# Fitting a nanobody to a Nitrospira NTF2 family protein

A site that mixes oily side chains with charged groups and exposed backbone poses a chemical problem: a binder gains by covering nonpolar surface, but pays for each polar group it strips of water without supplying a partner. Here the site belonged to a nuclear transport factor 2 (NTF2) family protein from an unclassified Nitrospira, and the binder was a nanobody with three binding loops, CDR1 to CDR3. All structures and binding outcomes were computed predictions, not measurements.

Target sequence: MNAALMDAKQLASRYMHIVFENGDLDELYQIFHPALQFEGPLFKFASAEEYIEALKNSPPEHFGYEMIYAFEHDTTTCLIYRFTKPGVTTTMAQTFEVHHNRITHIHLIFDSSALQT

Starting nanobody: QVQLVESGGGLVQAGGSLRLSCAASRRTSSNYTLAWFRQAPGKEREFVAKIIVVGGRITYGDSVKGRFTISRDNAEYLVYLQMDSLKPEDTAVYYCAAQSGLDRLFGGGEFAYWGQGTQVTVSS

Computed backbone of the complex, before any changes:
Amino acid sequence: MNAALMDAKQLASRYMHIVFENGDLDELYQIFHPALQFEGPLFKFASAEEYIEALKNSPPEHFGYEMIYAFEHDTTTCLIYRFTKPGVTTTMAQTFEVHHNRITHIHLIFDSSALQT
Amino acid sequence: QVQLVESGGGLVQAGGSLRLSCAASRRTSSNYTLAWFRQAPGKEREFVAKIIVVGGRITYGDSVKGRFTISRDNAEYLVYLQMDSLKPEDTAVYYCAAQSGLDRLFGGGEFAYWGQGTQVTVSS
Repeated sequence: MNAALMDAKQLASRYMHIVFENGDLDELYQIFHPALQFEGPLFKFASAEEYIEALKNSPPEHFGYEMIYAFEHDTTTCLIYRFTKPGVTTTMAQTFEVHHNRITHIHLIFDSSALQT
Repeated sequence: QVQLVESGGGLVQAGGSLRLSCAASRRTSSNYTLAWFRQAPGKEREFVAKIIVVGGRITYGDSVKGRFTISRDNAEYLVYLQMDSLKPEDTAVYYCAAQSGLDRLFGGGEFAYWGQGTQVTVSS
């Protein structure tokens, strides 16, 4: 057990628990670097506070995911998972880059046309 | 949360032009889809135009396509609606609206943020 350090895969798993499994969004402050960069097709954030406050205003509720792959390269983990909500199923790729035991960069990739009516 | 304030409404002759502005309380291009809606008395609120949060894809309602142009300033705090070839049926209160990308992913997909509206009156 390496209780003093968490690698990118461990931090990415904790992120998924907090965001998709009804975790406490304030715990994201424990795993994000303050200068977090998030990039995705529907939103971009330049700080942990900006992203966490946005999540609180639009909380992820009862949406499902099914893990397909988890890959690691150096300080980065890439998760491939199937996202589901009523009427929507789409495969997502999400990368988590970690420095100094904190997530510093997240890229989210998916076909955003899957969310159109 | 974002606050929206419209300006630029007024009285204009049919065939004329008017430019509406929407000022946002925060930078919008990375996190919000911005849209214009309008509502004439006794009618349902009608979609006019939107500019999608990332990539800037633009969509227009059928009744205004070719006459109206939506755009965003470089600082991404202002959204404009250029209205050309105005008709009396364009008379309405025009609303600026915003929808976050997170609402689209995790929410119901509705526009959650609305301005107070600005009146446009087109006389014949």

A script chose the mutations, and each mutant was built on and compared with the best design so far, called the working design. Numbering runs sequentially along each chain, without an antibody scheme. Residues are the nanobody's unless identified as the target's.

## 1. L105F and F106G

Engineered into the starting design, L105F and F106G loosened predicted binding. In CDR3, L105 had rested against target F43, F83 and L115, and F106 against target F20, L55, P60 and F63. The mutant could not be placed reliably. Losing the ring at 106 plausibly cost hydrophobic contact, although crowding at 105 may also have mattered.

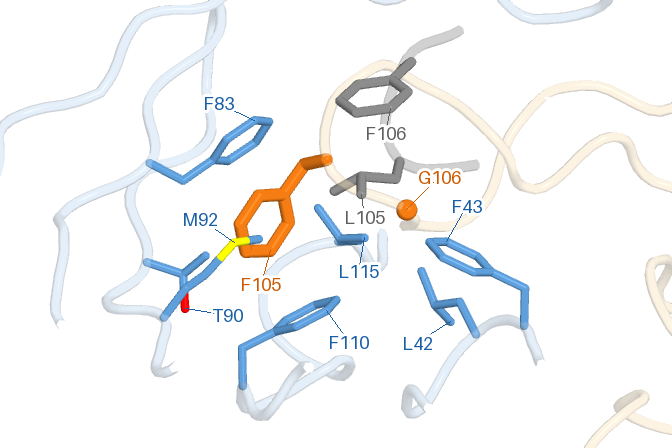
L105F and F106G overlaid on the earlier pose near target F43, F83 and L115, with old side chains gray, new ones orange and target residues blue. In every panel, a dashed line is a polar contact in that particular model; only those that persist from model to model count as bonds in the text.

## 2. N31V and L105M

Per the model, N31V with L105M probably impaired recognition. N31, in CDR1, had hydrogen-bonded to target E50 and the backbone of target K44, which valine's side chain cannot do. Methionine kept 105 nonpolar but more flexible. Without a dependable pose, neither mutation could be singled out.

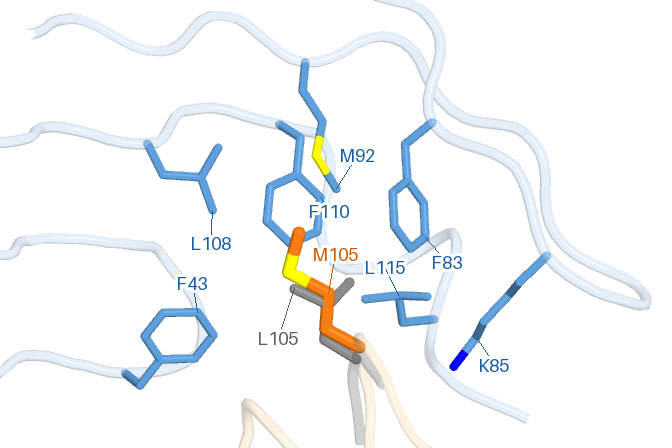
L105M among target F43, F83, M92 and L115.

## 3. F106V and G107Y

Mutant F106V/G107Y showed a loss in predicted affinity, and its position on the target was uncertain. Valine offered less surface than the F106 ring, while tyrosine added bulk where G107 had only grazed target K85. Either could have unsettled CDR3.

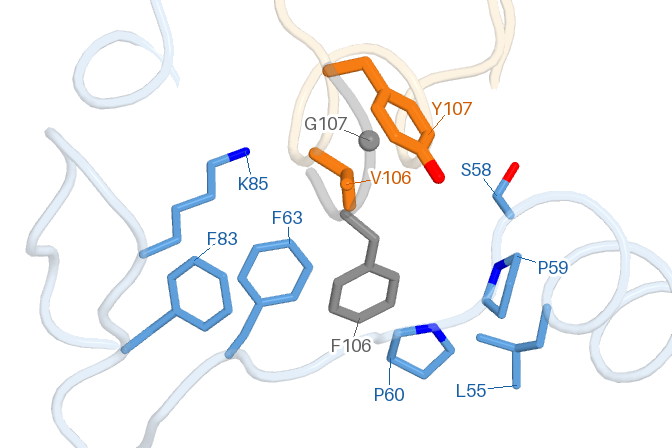
F106V and G107Y overlaid on the earlier pose near target L55, F63 and K85.

## 4. S30W

Bearing S30W, the nanobody was predicted to bind less strongly. S30, in CDR1, had shared a backbone-to-backbone hydrogen bond with target K44. Tryptophan could in principle keep that bond, so the contacts did not explain the loss, and no trustworthy pose emerged.

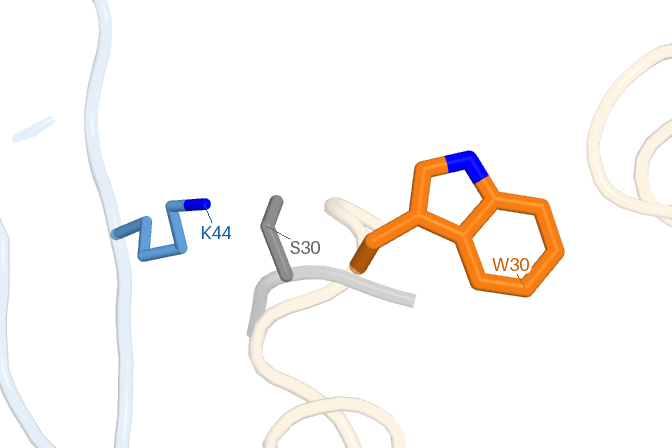
S30W overlaid on the earlier pose beside target K44.

## 5. L102I and R104V

Introduced into CDR3, L102I and R104V tightened predicted binding. I102 kept leucine's contacts with target F43, A54 and L55, and exchanged target F45 for Y51. V104, like arginine, lay against target L42 and hydrogen-bonded through its backbone to target K85. Elsewhere, F106 reached target V19, and N31 lost its bond to target E50.

Isoleucine may have fitted better, or removing a positive charge near a target lysine may have helped. Both mutations entered the working design.

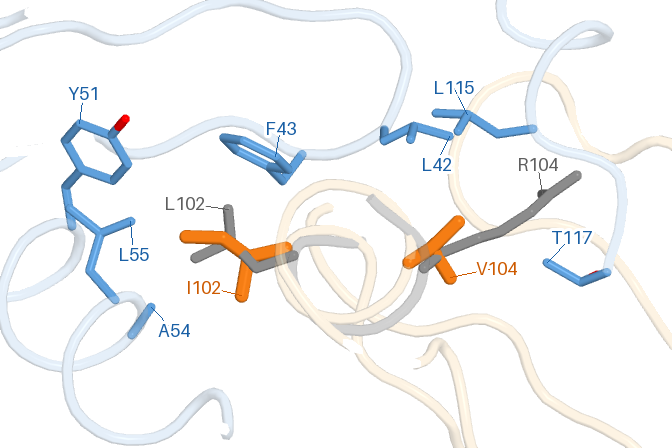
L102I and R104V against target L42, F43, Y51, A54 and L55.

## 6. L105T and G107R

According to the model, L105T with G107R probably impaired recognition severely. L105 had contacted target F43 and F83, and the backbones of both L105 and G107 had bonded to target K85. No reliable pose remained. Threonine may have been too small and polar for the aromatic patch, and arginine may have repelled the lysine.

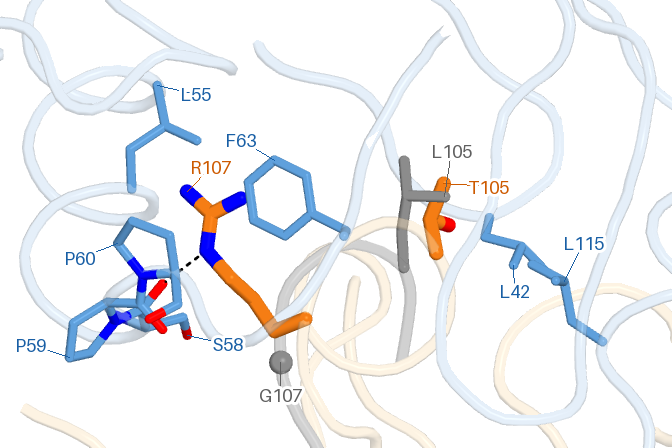
L105T and G107R with target L42, L55, F63 and L115.

## 7. F106L and G107Y

For mutant F106L/G107Y, the result was a large loss in computed affinity. F106 had nestled among target V19, L55, F63 and F83, its backbone bonded to that of target E61. The mutant had no clear placement. Leucine may have filled that space poorly, or tyrosine may have disturbed the bond from 107 to target K85.

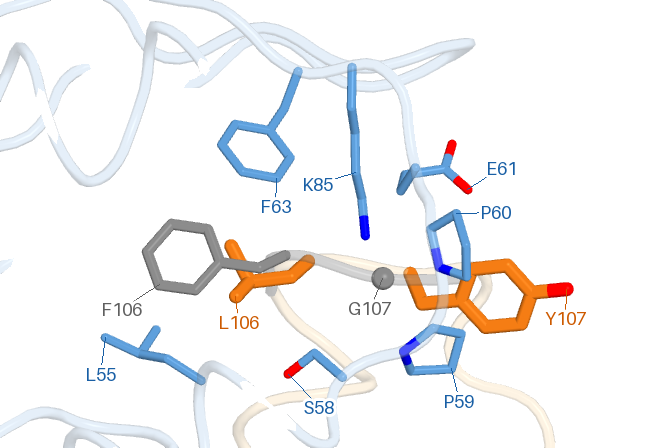
F106L and G107Y near target L55, E61, F63 and K85.

## 8. G108N

Carrying G108N, the nanobody bound with about the same predicted strength. Both residues at this CDR3 position only brushed target P59 and E61, suggesting room for a small polar group at the rim. V104 picked up target L115, but the mutation was not kept.

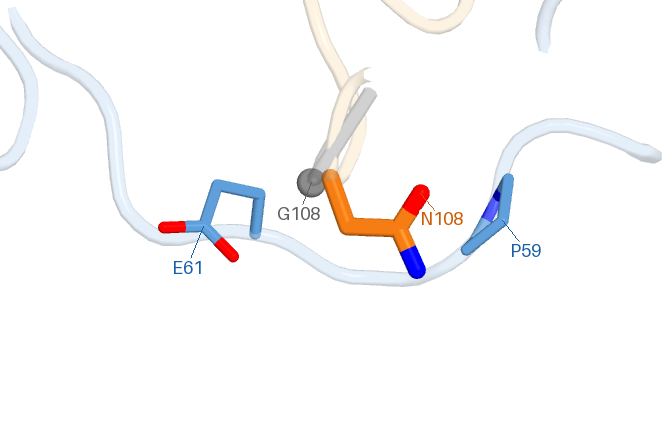
G108N beside target P59 and E61.

## 9. G101Y and G108P

Built into the working design, G101Y and G108P greatly loosened modelled binding. G101 had skimmed target L42 and F43, and G108 target P59 and E61. Such light contacts hardly explained why the mutant lacked a convincing pose. A bulky ring or a rigid proline may have distorted CDR3.

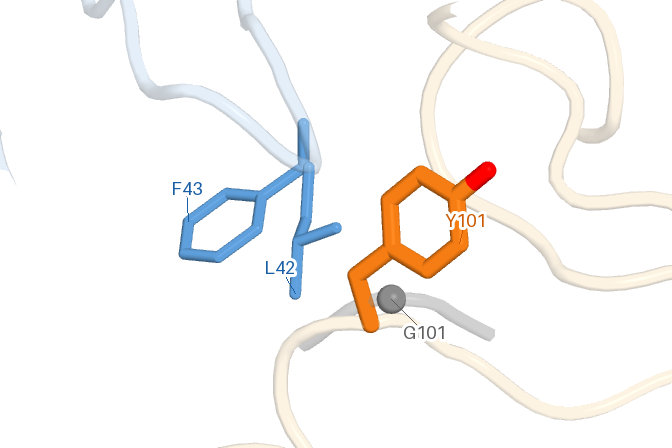
G101Y next to target L42 and F43.

## 10. V54L and Q99I

Per the model, V54L with Q99I probably enhanced recognition. In CDR2, V54 had touched target P41 and L42, whereas the longer leucine lay along target L42, F43 and K44. N31 shifted from target F45 to F43, and I102 gained target F45. Position 99, in CDR3, made no lasting contact before or after. Leucine's reach offered the simpler explanation, but an indirect effect of I99 remained possible. Both were carried forward.

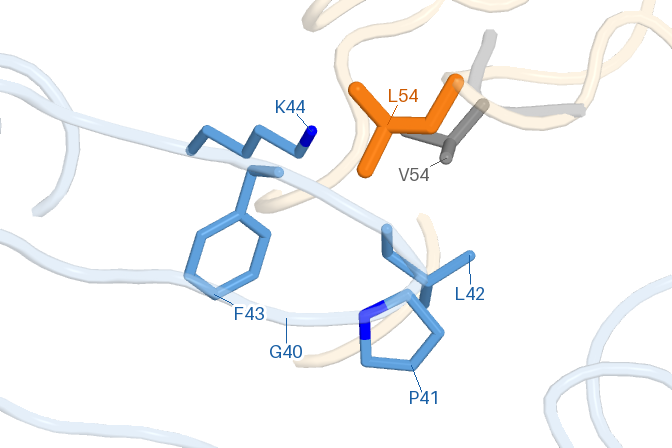
V54L along target P41, L42, F43 and K44.

## 11. N31Y

Assessed against the target, mutant N31Y showed a large drop in predicted affinity. Asparagine had touched target F43 and hydrogen-bonded to the backbone of target K44. Tyrosine held no stable contact, and V53 also lost target L42. A short amide apparently suited this exposed backbone much better than a large ring.

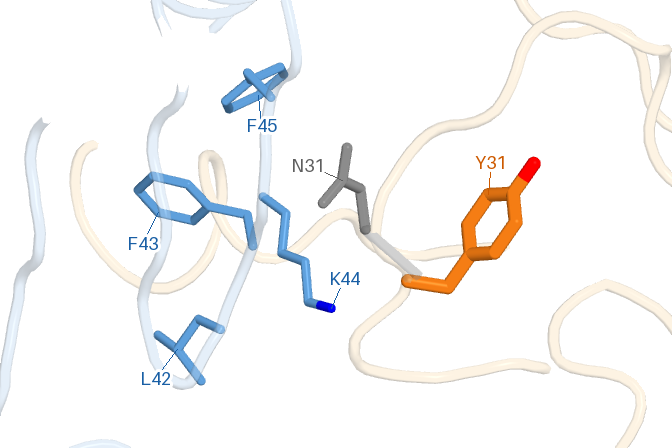
N31Y near target L42, F43, K44 and F45.

## 12. L105E and F106Q

With L105E and F106Q, the nanobody was expected to bind far less strongly. The original pair had together covered target V19, F20, F43, L55, F63 and F83. Burying a carboxylate and an amide there would probably cost hydration with little return, and the model found no secure arrangement.

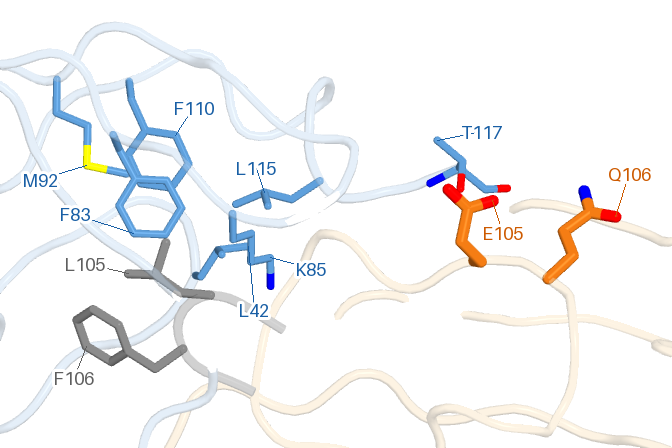
L105E and F106Q overlaid on the earlier pose near target F83, K85 and L115.

## 13. F106V

Engineered into the working design alone, F106V sharply loosened predicted binding. Phenylalanine had spanned target V19, F20, L55, F63 and F83, but valine reached only target S58 and F63. I102 also lost target F45. This mutant isolated position 106 and suggested that the hydrophobic pocket needed the ring's size and shape.

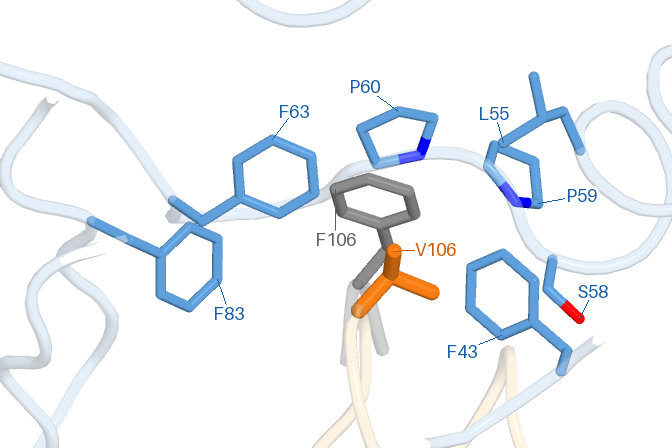
F106V among target L55, S58, F63 and F83.

## 14. T33I

The model indicated that T33I probably enhanced recognition. Neither residue at this CDR1 position made steady contact with the target, so the effect appeared indirect. I52 took over target L42 from V53, R57 formed a hydrogen bond to target S112, and L105 regained target L115. Isoleucine may have adjusted the packing between the nanobody's loops. It joined the working design.

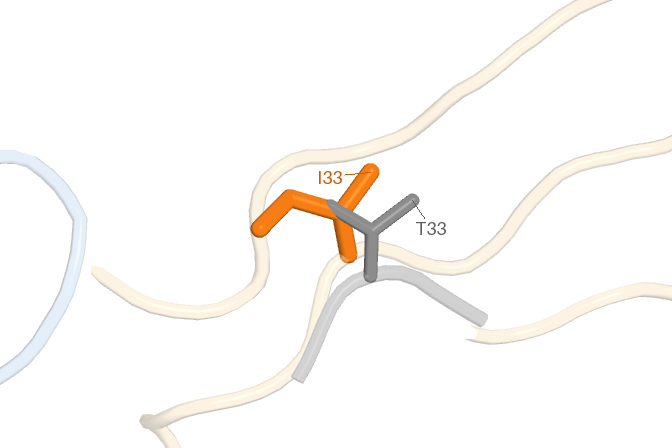
T33I, with no target residue close enough to be drawn.

## 15. I102W and V104L

Mutant I102W/V104L suffered a large loss in computed affinity. Both positions kept their partners, and W102 added hydrogen bonds to the target backbone at A54 and S58. L105 gained target M92 and F110, but F106 lost target V19 and L55. The extra bulk may have pushed F106 out of place, at a cost the new contacts did not repay.

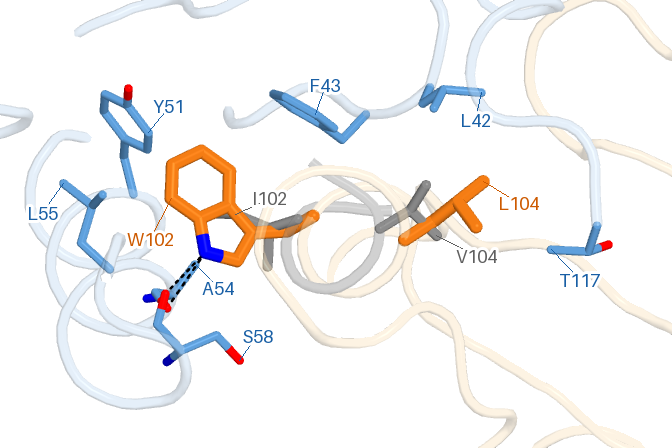
I102W and V104L against target L42, Y51, A54 and S58.

## 16. G56D and D103S

Bearing G56D and D103S, the nanobody bound with essentially unchanged predicted strength. Position 56, in CDR2, had no persistent contact either way. D103, in CDR3, had bonded to target S58 and leaned on target P59, both of which serine scarcely reached. A new bond from R57 to the backbone of target P41 may have compensated. Neither mutation was kept.

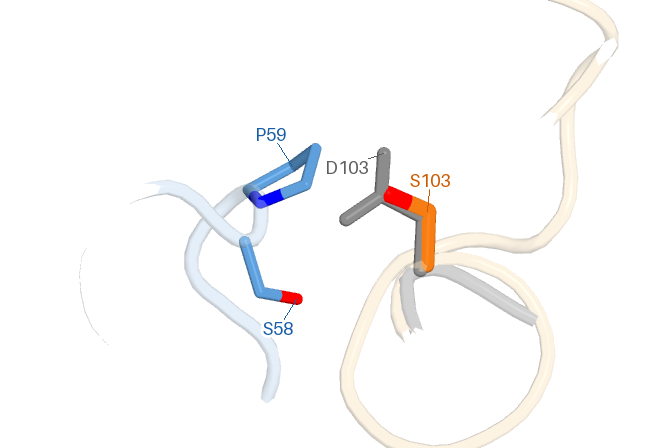
D103S beside target S58 and P59.

## 17. L105D and G108S

Introduced together, L105D and G108S greatly loosened predicted binding, leaving no credible pose. L105 had sat against target F43, F83 and L115, while G108 had only grazed target E61. Since 108 had tolerated asparagine, a charge in the oily patch at 105 was the likelier cause, though it was not tested alone.

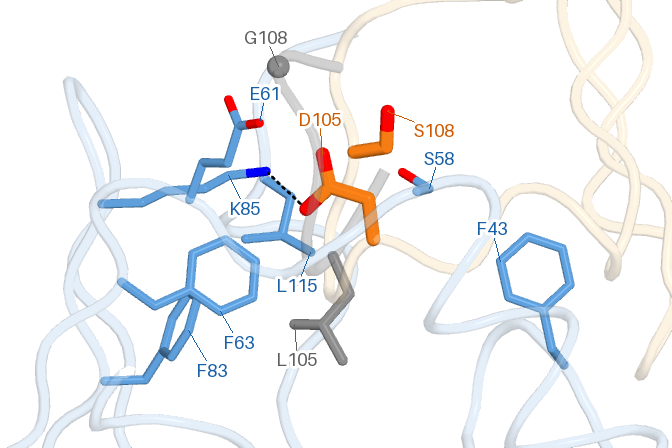
L105D and G108S near target F43, E61, F83 and L115.

## 18. N31Y and G107V

Per the model, N31Y with G107V probably impaired recognition badly, and the complex was left poorly defined. N31 had bonded to the backbone of target K44, and the G107 backbone to target K85. N31Y had already been very costly alone, so valine's share was unknown.

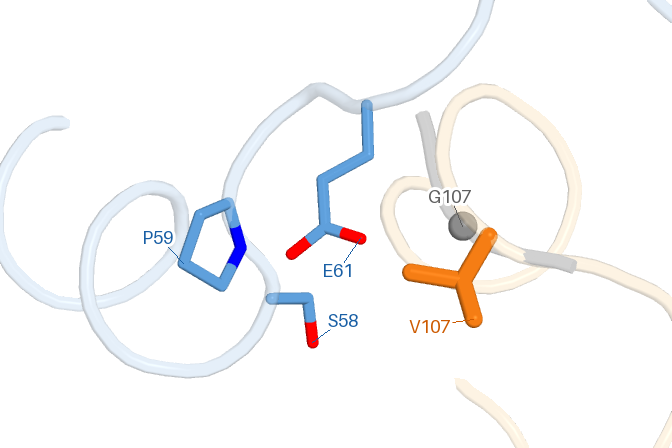
G107V near target S58, P59 and E61.

## What this target wants from a binder

The best design came from mutant 14 and carried T33I, V54L, Q99I, L102I and R104V. It was predicted to bind far better than the start, with a confidently modelled interface.

Final nanobody: QVQLVESGGGLVQAGGSLRLSCAASRRTSSNYILAWFRQAPGKEREFVAKIIVLGGRITYGDSVKGRFTISRDNAEYLVYLQMDSLKPEDTAVYYCAAISGIDVLFGGGEFAYWGQGTQVTVSS

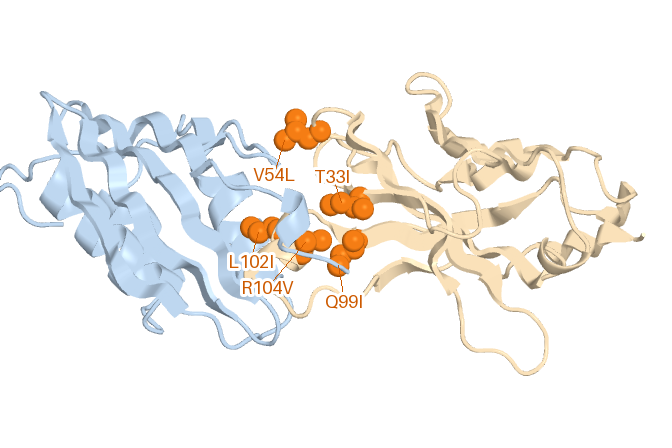
The final complex, with the target pale blue, the nanobody pale orange and side chains that differ from the start as orange spheres.

The predictions favored a hydrophobic CDR3 with closely matched shapes: I102 against target F43, F45, Y51, A54 and L55; V104 against target L42 and L115; L105 against target F43, F83 and L115; and the F106 ring among target V19, L55, F63 and F83. The backbones of 104, 105 and 107 supplied polar partners for target K85.

Around that core, they favored a short amide at 31 for the backbone of target K44, aliphatic residues at 52 and 54 over target L42, and isoleucine at 33 behind the interface. R57 added a bond to target S112, while positions 56, 103 and 108 tolerated certain small polar replacements.

The clearest things to avoid were a small residue in place of F106 and large rings at 30 or 31. Paired mutations argued, less directly, against polar or charged residues at 105 and 106, extra bulk at 101, 102, 104 or 107, and proline at 108.